User: The target is a nuclear transport factor 2 family protein from Alphaproteobacteria.

Target sequence: MYDHSISVEDRAEITELYARYCQYADLCDGEKWAGCFAEDGVFSPSLGPGAGNTYRGREALAGFIAAPERVPLENRHWNTALTLERVGADVSAVCYAFLLRVAGVETPQILGSVTYRDLLTKESGSWRFKERRPTKDS

Starting minibinder: SEEEDNQVDESLLSPEERIALRARKNRYVRERLIQQKLDQIQAETGIVDDQVVKEVKESFIKF

This is the structural model for those sequences.
Amino acid sequence: MYDHSISVEDRAEITELYARYCQYADLCDGEKWAGCFAEDGVFSPSLGPGAGNTYRGREALAGFIAAPERVPLENRHWNTALTLERVGADVSAVCYAFLLRVAGVETPQILGSVTYRDLLTKESGSWRFKERRPTKDS
Amino acid sequence: SEEEDNQVDESLLSPEERIALRARKNRYVRERLIQQKLDQIQAETGIVDDQVVKEVKESFIKF
């Protein structure tokens, strides 16, 4: 159900945040990608008890996406099917996402499909990820 | 070549050329890490066939 407590302007800004997140990740741009997160932002790519890594704060986040073995523009992040729900001053989001390999292939290859469960907060006048949790859609 | 790419003055490149150069340099790094992992598997198990090579390469791309 559409949450009318979230303004059209906030929805537009959040949509831009998701777009920038994807493009900065594709570029492996550590500073810009980590800037999509709040200062104490958390990226938790694991599922279930006791599994996966957790990246906290912009330094760890930048290192994750800008790791020297990651090849810029080899892949394409797509985040779509976004739904938003107000949670106090924050926004809870769910979206579907998939990762494509686009370099060195005749046809884009699907590398994976995930569901993101996100908490968004407005920090210094800009919407940012406070927490982002992908779940593999296996 | 990696040696040629390491000698490039990045200040002379367009933004697009800088991204392409970084992609090539990071590909060299990934190739070295793949080889290190394969060498480790060879030392531990003695078996590095085409399937093991494929799985190791894929582990660096699917993340």

Expert: All structures and binding outcomes here are computed, not measured, and reflect how a structure prediction model judges each interface.

User: What happens with R to V at binder position 30 and K to A at position 62?

Expert: This variant is predicted to bind worse, so the starting design remains the current lead. Valine cannot replace the salt bridge from binder R30 to target E74, a plausible cost, whereas binder K62 only grazes target L99. The variant cannot be placed reliably, so its contacts are unknown.

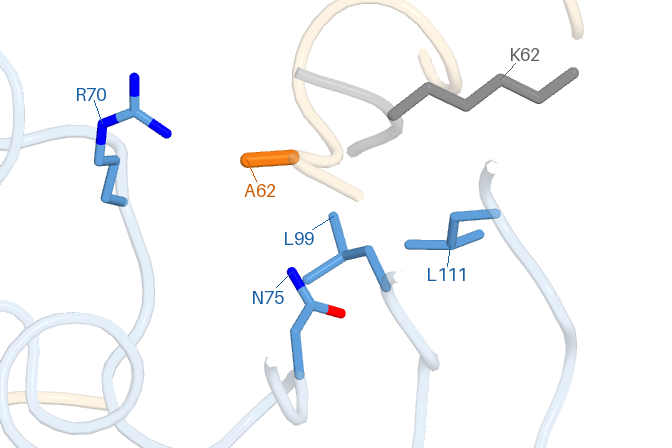
K to A at position 62, overlaid on the earlier pose, with the old side chain gray, the new orange, and target R70, N75, L99 and L111 blue. Dashes in these pictures mark polar contacts in a single prediction; some don't hold up in repeat predictions, and the text doesn't count them.

User: And I to K at position 19 with F to I at position 63?

Expert: The modelled interface deteriorates sharply, leaving no dependable pose. Binder I19 rests against target L73, where a charged lysine may be unwelcome, but the mutation of binder F63, which brushes target F64 and L99, could also contribute.

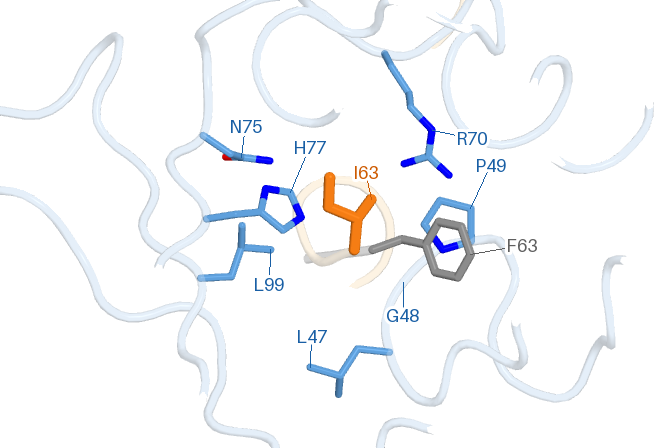
F to I at position 63, near target L47, H77 and L99.

User: What about A to S at position 23 and V to L at position 29?

Expert: Together they are predicted to weaken binding greatly. Binder A23 skims target V71 and P72, while binder V29 lies against target P68 and E69. Added polarity or bulk may fit poorly, though the new pose is too uncertain to tell.

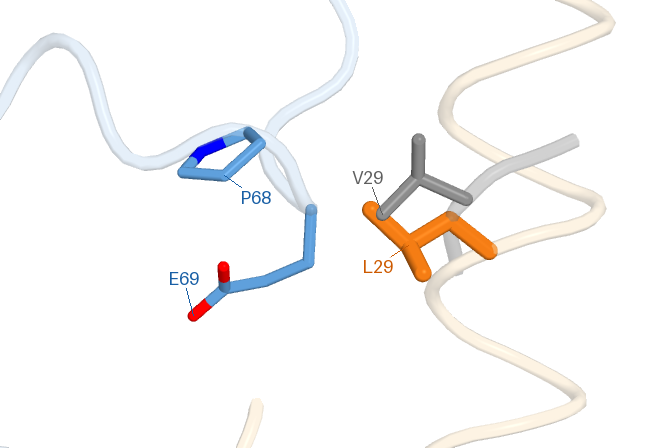
V to L at position 29, beside target P68 and E69.

User: L to I at position 33 and K to E at position 62?

Expert: The modelled interface improves greatly, making this the current lead. Binder residue 33 still meets target E69. Unlike the lysine, binder E62 nestles against target P49, F64, I65 and R70 and hydrogen-bonds to H77. The binder's F63 backbone also bonds to target Y116, suggesting that the gain comes from seating the tail.

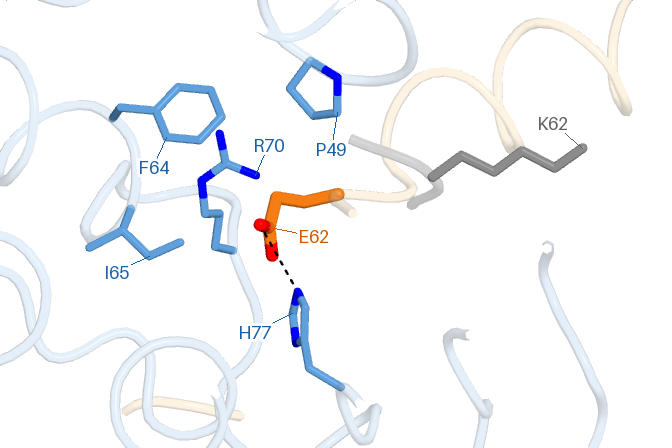
K to E at position 62, with the old binder overlaid on the new pose, among target P49, F64, I65, R70 and H77.

User: N to D at position 26 and E to D at position 62?

Expert: Predicted binding is much worse, with no trustworthy pose. Binder N26 hydrogen-bonds to the target's R70 backbone, and aspartate lacks its side-chain donor. Binder D62 may also be too short to reach target H77.

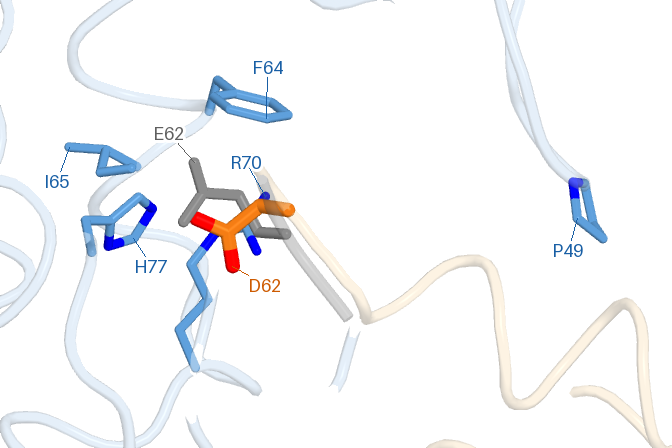
E to D at position 62, amid target P49, R70 and H77.

User: How do I to L at position 61 and E to K at position 62 fare?

Expert: They are predicted to weaken binding substantially. Binder L61 keeps target L111 and adds R101, but K62 loses the glutamate's packing and its bonds to target H77. A positive charge probably suits this site beside target R70 poorly, although the leucine may share responsibility.

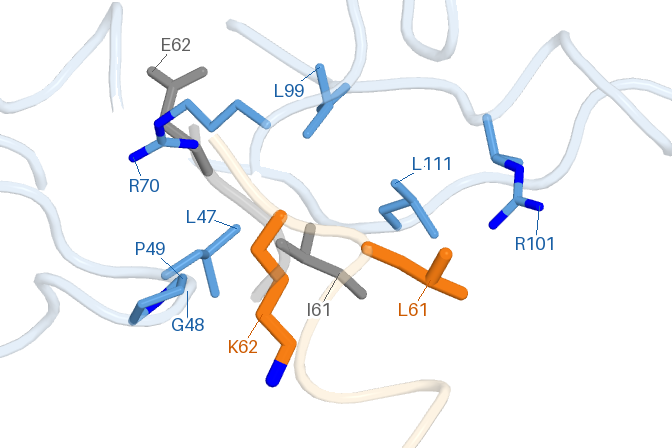
E to K at position 62 and I to L at position 61, near target P49, R70 and L111.

User: S to V at position 59 with F to W at position 63?

Expert: The modelled interface deteriorates. Binder residue 59 stays peripheral. Binder W63 reaches target F98 and P134, but its neighbour E62 loses target F64, I65 and a hydrogen bond to H77, despite gaining a salt bridge with R70. The larger ring may displace that neighbour.

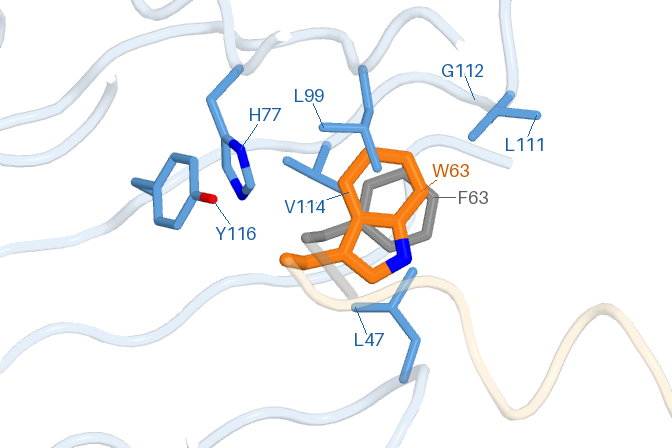
F to W at position 63, among target L47, L99 and V114.

User: What of E to Y at position 62 and F to Y at position 63?

Expert: This pair is predicted to strengthen binding and gives the new current lead. Binder Y62 lies against target A25, P49, I65, R70 and H77 and hydrogen-bonds to the A25 backbone. The binder's Y63 backbone now bonds to target Y21 and H77 as well as Y116. Rings with polar tips seem to suit this partly greasy, partly polar pocket.

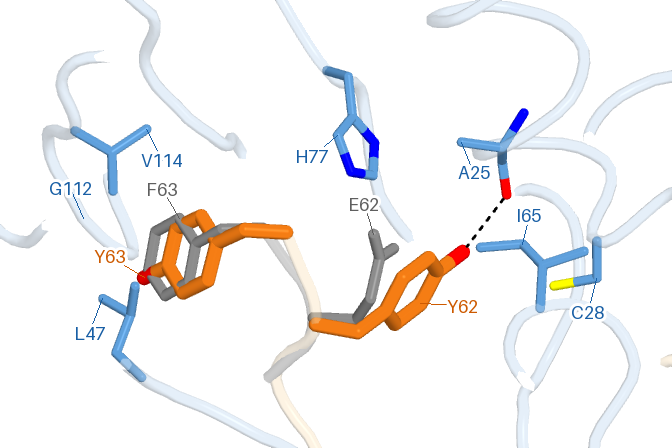
E to Y at position 62 and F to Y at position 63, with target A25, L47, I65 and H77.

User: S to E at position 59 and F to L at position 60?

Expert: Predicted binding is about the same, and the current lead stays. Binder residue 59 still just brushes target G48 and P49, while residue 60 gives up its contact with target E69 at no evident net cost.

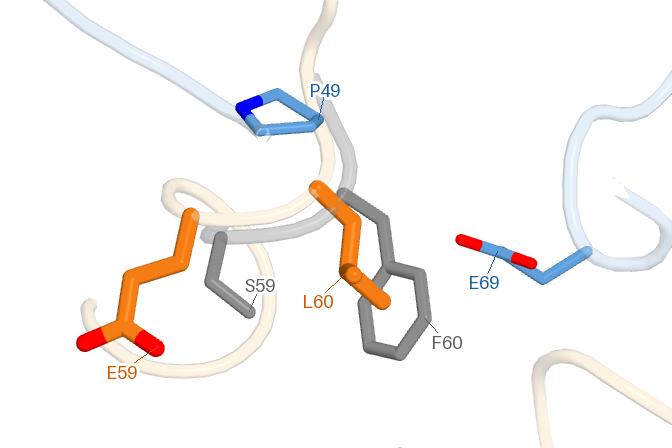
S to E at position 59 and F to L at position 60, beside target P49 and E69.

User: R to S at position 27 with I to L at position 61?

Expert: The variant is predicted to bind far worse. Binder S27 largely loses the arginine's contact with target V71, while L61 still meets target L111. The lost packing may matter, but both variants carrying L61 fare badly, so leucine's shape is also suspect.

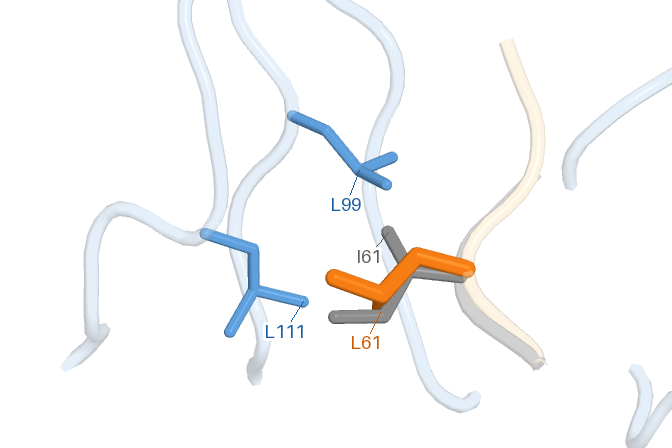
I to L at position 61, beside target L99 and L111.

User: And S to T at position 14 with Y to P at position 63?

Expert: The modelled interface holds roughly steady, so neither mutation is kept. Binder residue 14 has no lasting target contact. Binder P63 retains target L47, P134 and a backbone bond to Y21 but sheds the tyrosine's other interactions. The contacts do not explain this tolerance.

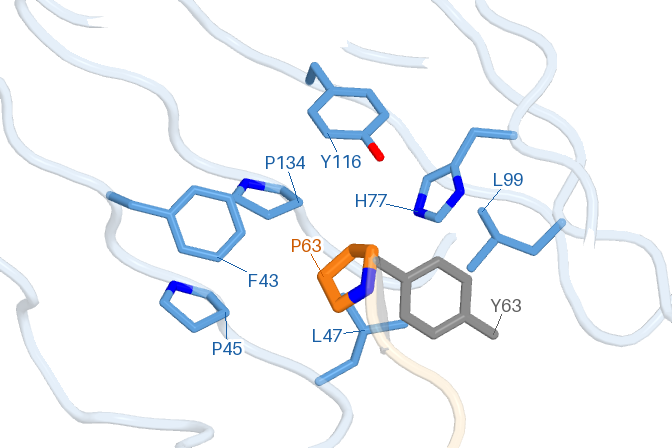
Y to P at position 63, among target L47, Y116 and P134.

User: R to Q at position 22 and Y to I at position 63?

Expert: Here the modelled interface deteriorates markedly. Binder R22 has little contact to lose. Binder I63 keeps hydrophobic packing but drops the backbone bonds to target Y21 and H77, and Y62 loses target A25 and P49. Isoleucine's branching near the backbone may shift the tail.

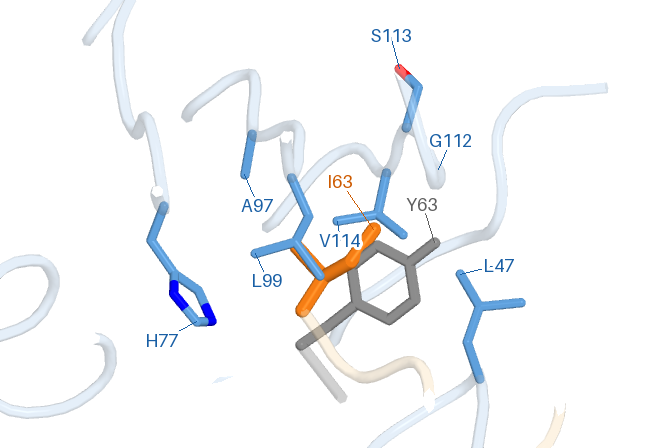
Y to I at position 63, near target L47, H77, A97 and L99.

User: R to E at position 22 with Y to W at position 62?

Expert: Little change in binding is predicted, leaving the current lead in place. Binder E22 settles against target P72. Binder W62 preserves the bond to the target's A25 backbone and much of the packing, so another aromatic donor appears acceptable.

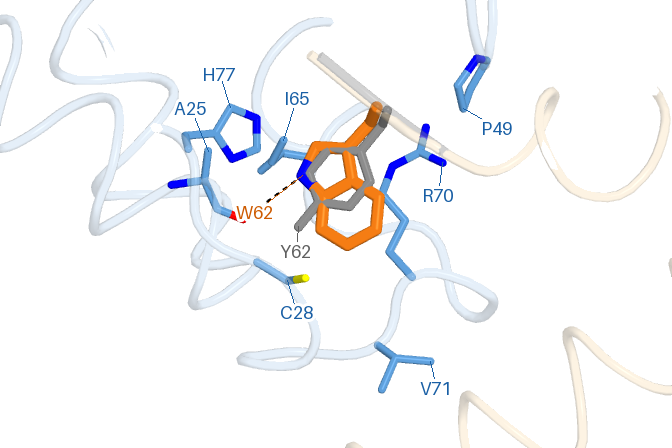
Y to W at position 62, among target A25, C28, I65 and H77.

User: What about N to G at position 26 and I to L at position 33?

Expert: This variant is predicted to bind better and becomes the current lead. Binder G26 gives up the asparagine's packing and its bond to the target's R70 backbone, while L33 still touches target E69. Binder Y62 gains target F64. Removing a side chain may let the binder settle differently, but neither mutation is tested alone.

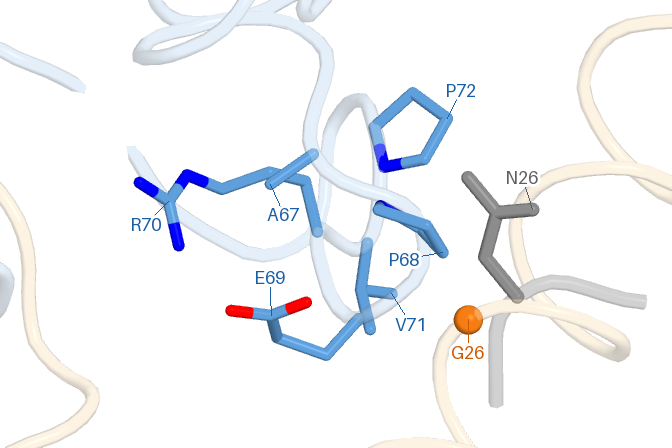
N to G at position 26, along target P68, E69, R70 and V71.

User: I to E at position 19 and R to S at position 30?

Expert: These are predicted to weaken binding severely, and no reliable pose emerges. Binder I19 covers target P72 and L73, and binder R30 pairs with target E74. Charging a hydrophobic contact and removing a salt bridge could each be costly.

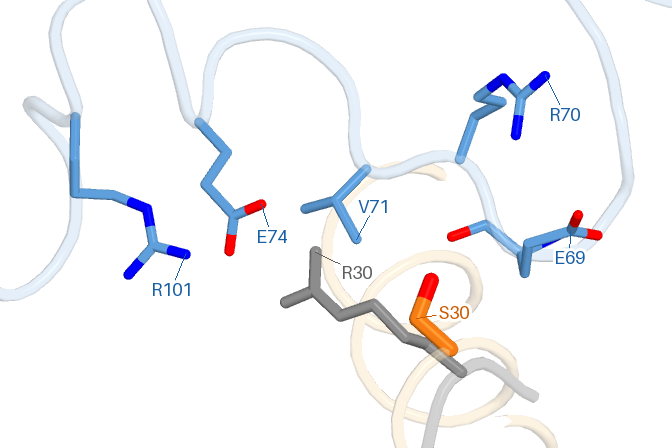
R to S at position 30, overlaid on the earlier pose, near target E69, E74 and R101.

User: F to L at position 60 with Y to I at position 63?

Expert: The result is worse predicted binding. Binder L60 loses target E69, and I63 lacks the backbone bonds to target Y21, H77 and Y116. Since L60 is tolerated in an earlier variant, isoleucine is the likelier cause.

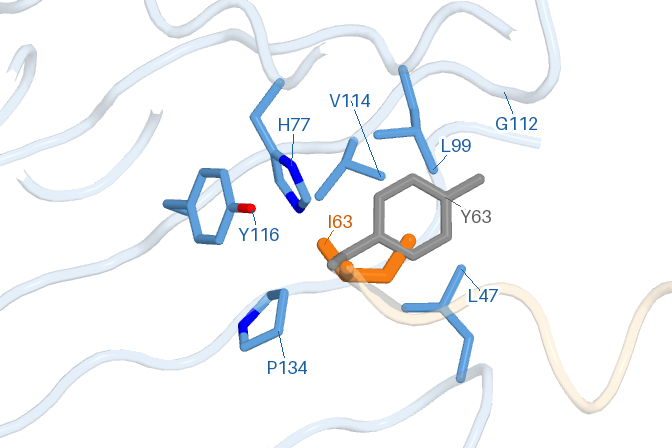
Y to I at position 63, amid target L47, H77, V114 and Y116.

User: G to N at position 26 and V to A at position 29?

Expert: The modelled interface deteriorates. Binder N26 bonds to the target backbone at P68 and R70, yet A29 scarcely reaches target P68 and E69, and Y62 loses target F64. The added hydrogen bonds apparently do not offset the lost packing.

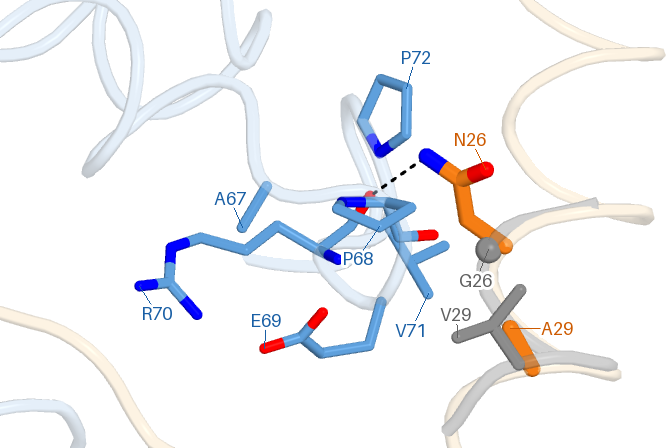
G to N at position 26 and V to A at position 29, beside target P68, E69 and R70.

User: Which design comes out best, and what does this target want?

Expert: The design carrying G26, Y62 and Y63, with position 33 back to leucine, is predicted to bind far better than the start, in a confidently modelled pose.

Its sequence: SEEEDNQVDESLLSPEERIALRARKGRYVRERLIQQKLDQIQAETGIVDDQVVKEVKESFIYY

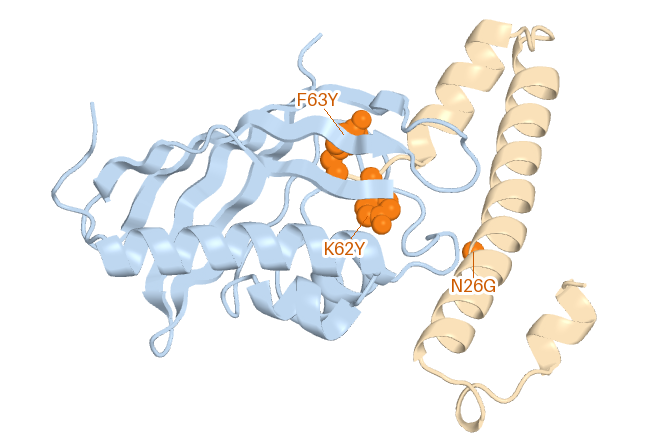
The final complex, with the target pale blue, the binder pale orange, and side chains that differ from the start as orange spheres.

The predictions favor a binder tail seated in the target's pocket. Binder position 62 suits an aromatic hydrogen-bond donor, tyrosine or tryptophan, that reaches target A25. At position 63, tyrosine fits against target L47, L99 and V114 while its backbone bonds to Y21, H77 and Y116, though proline appears tolerated.

Along the target loop from P68 to E74, they favor a binder helix with hydrophobic I19 and V29, small A23 and G26, R27 against target V71, and R30 paired with target E74.

They disfavor variants with lysine, alanine or aspartate at binder position 62, isoleucine or tryptophan at 63, leucine at 61, or a charge at 19. Because the mutations all come in pairs, each single-position preference remains an inference.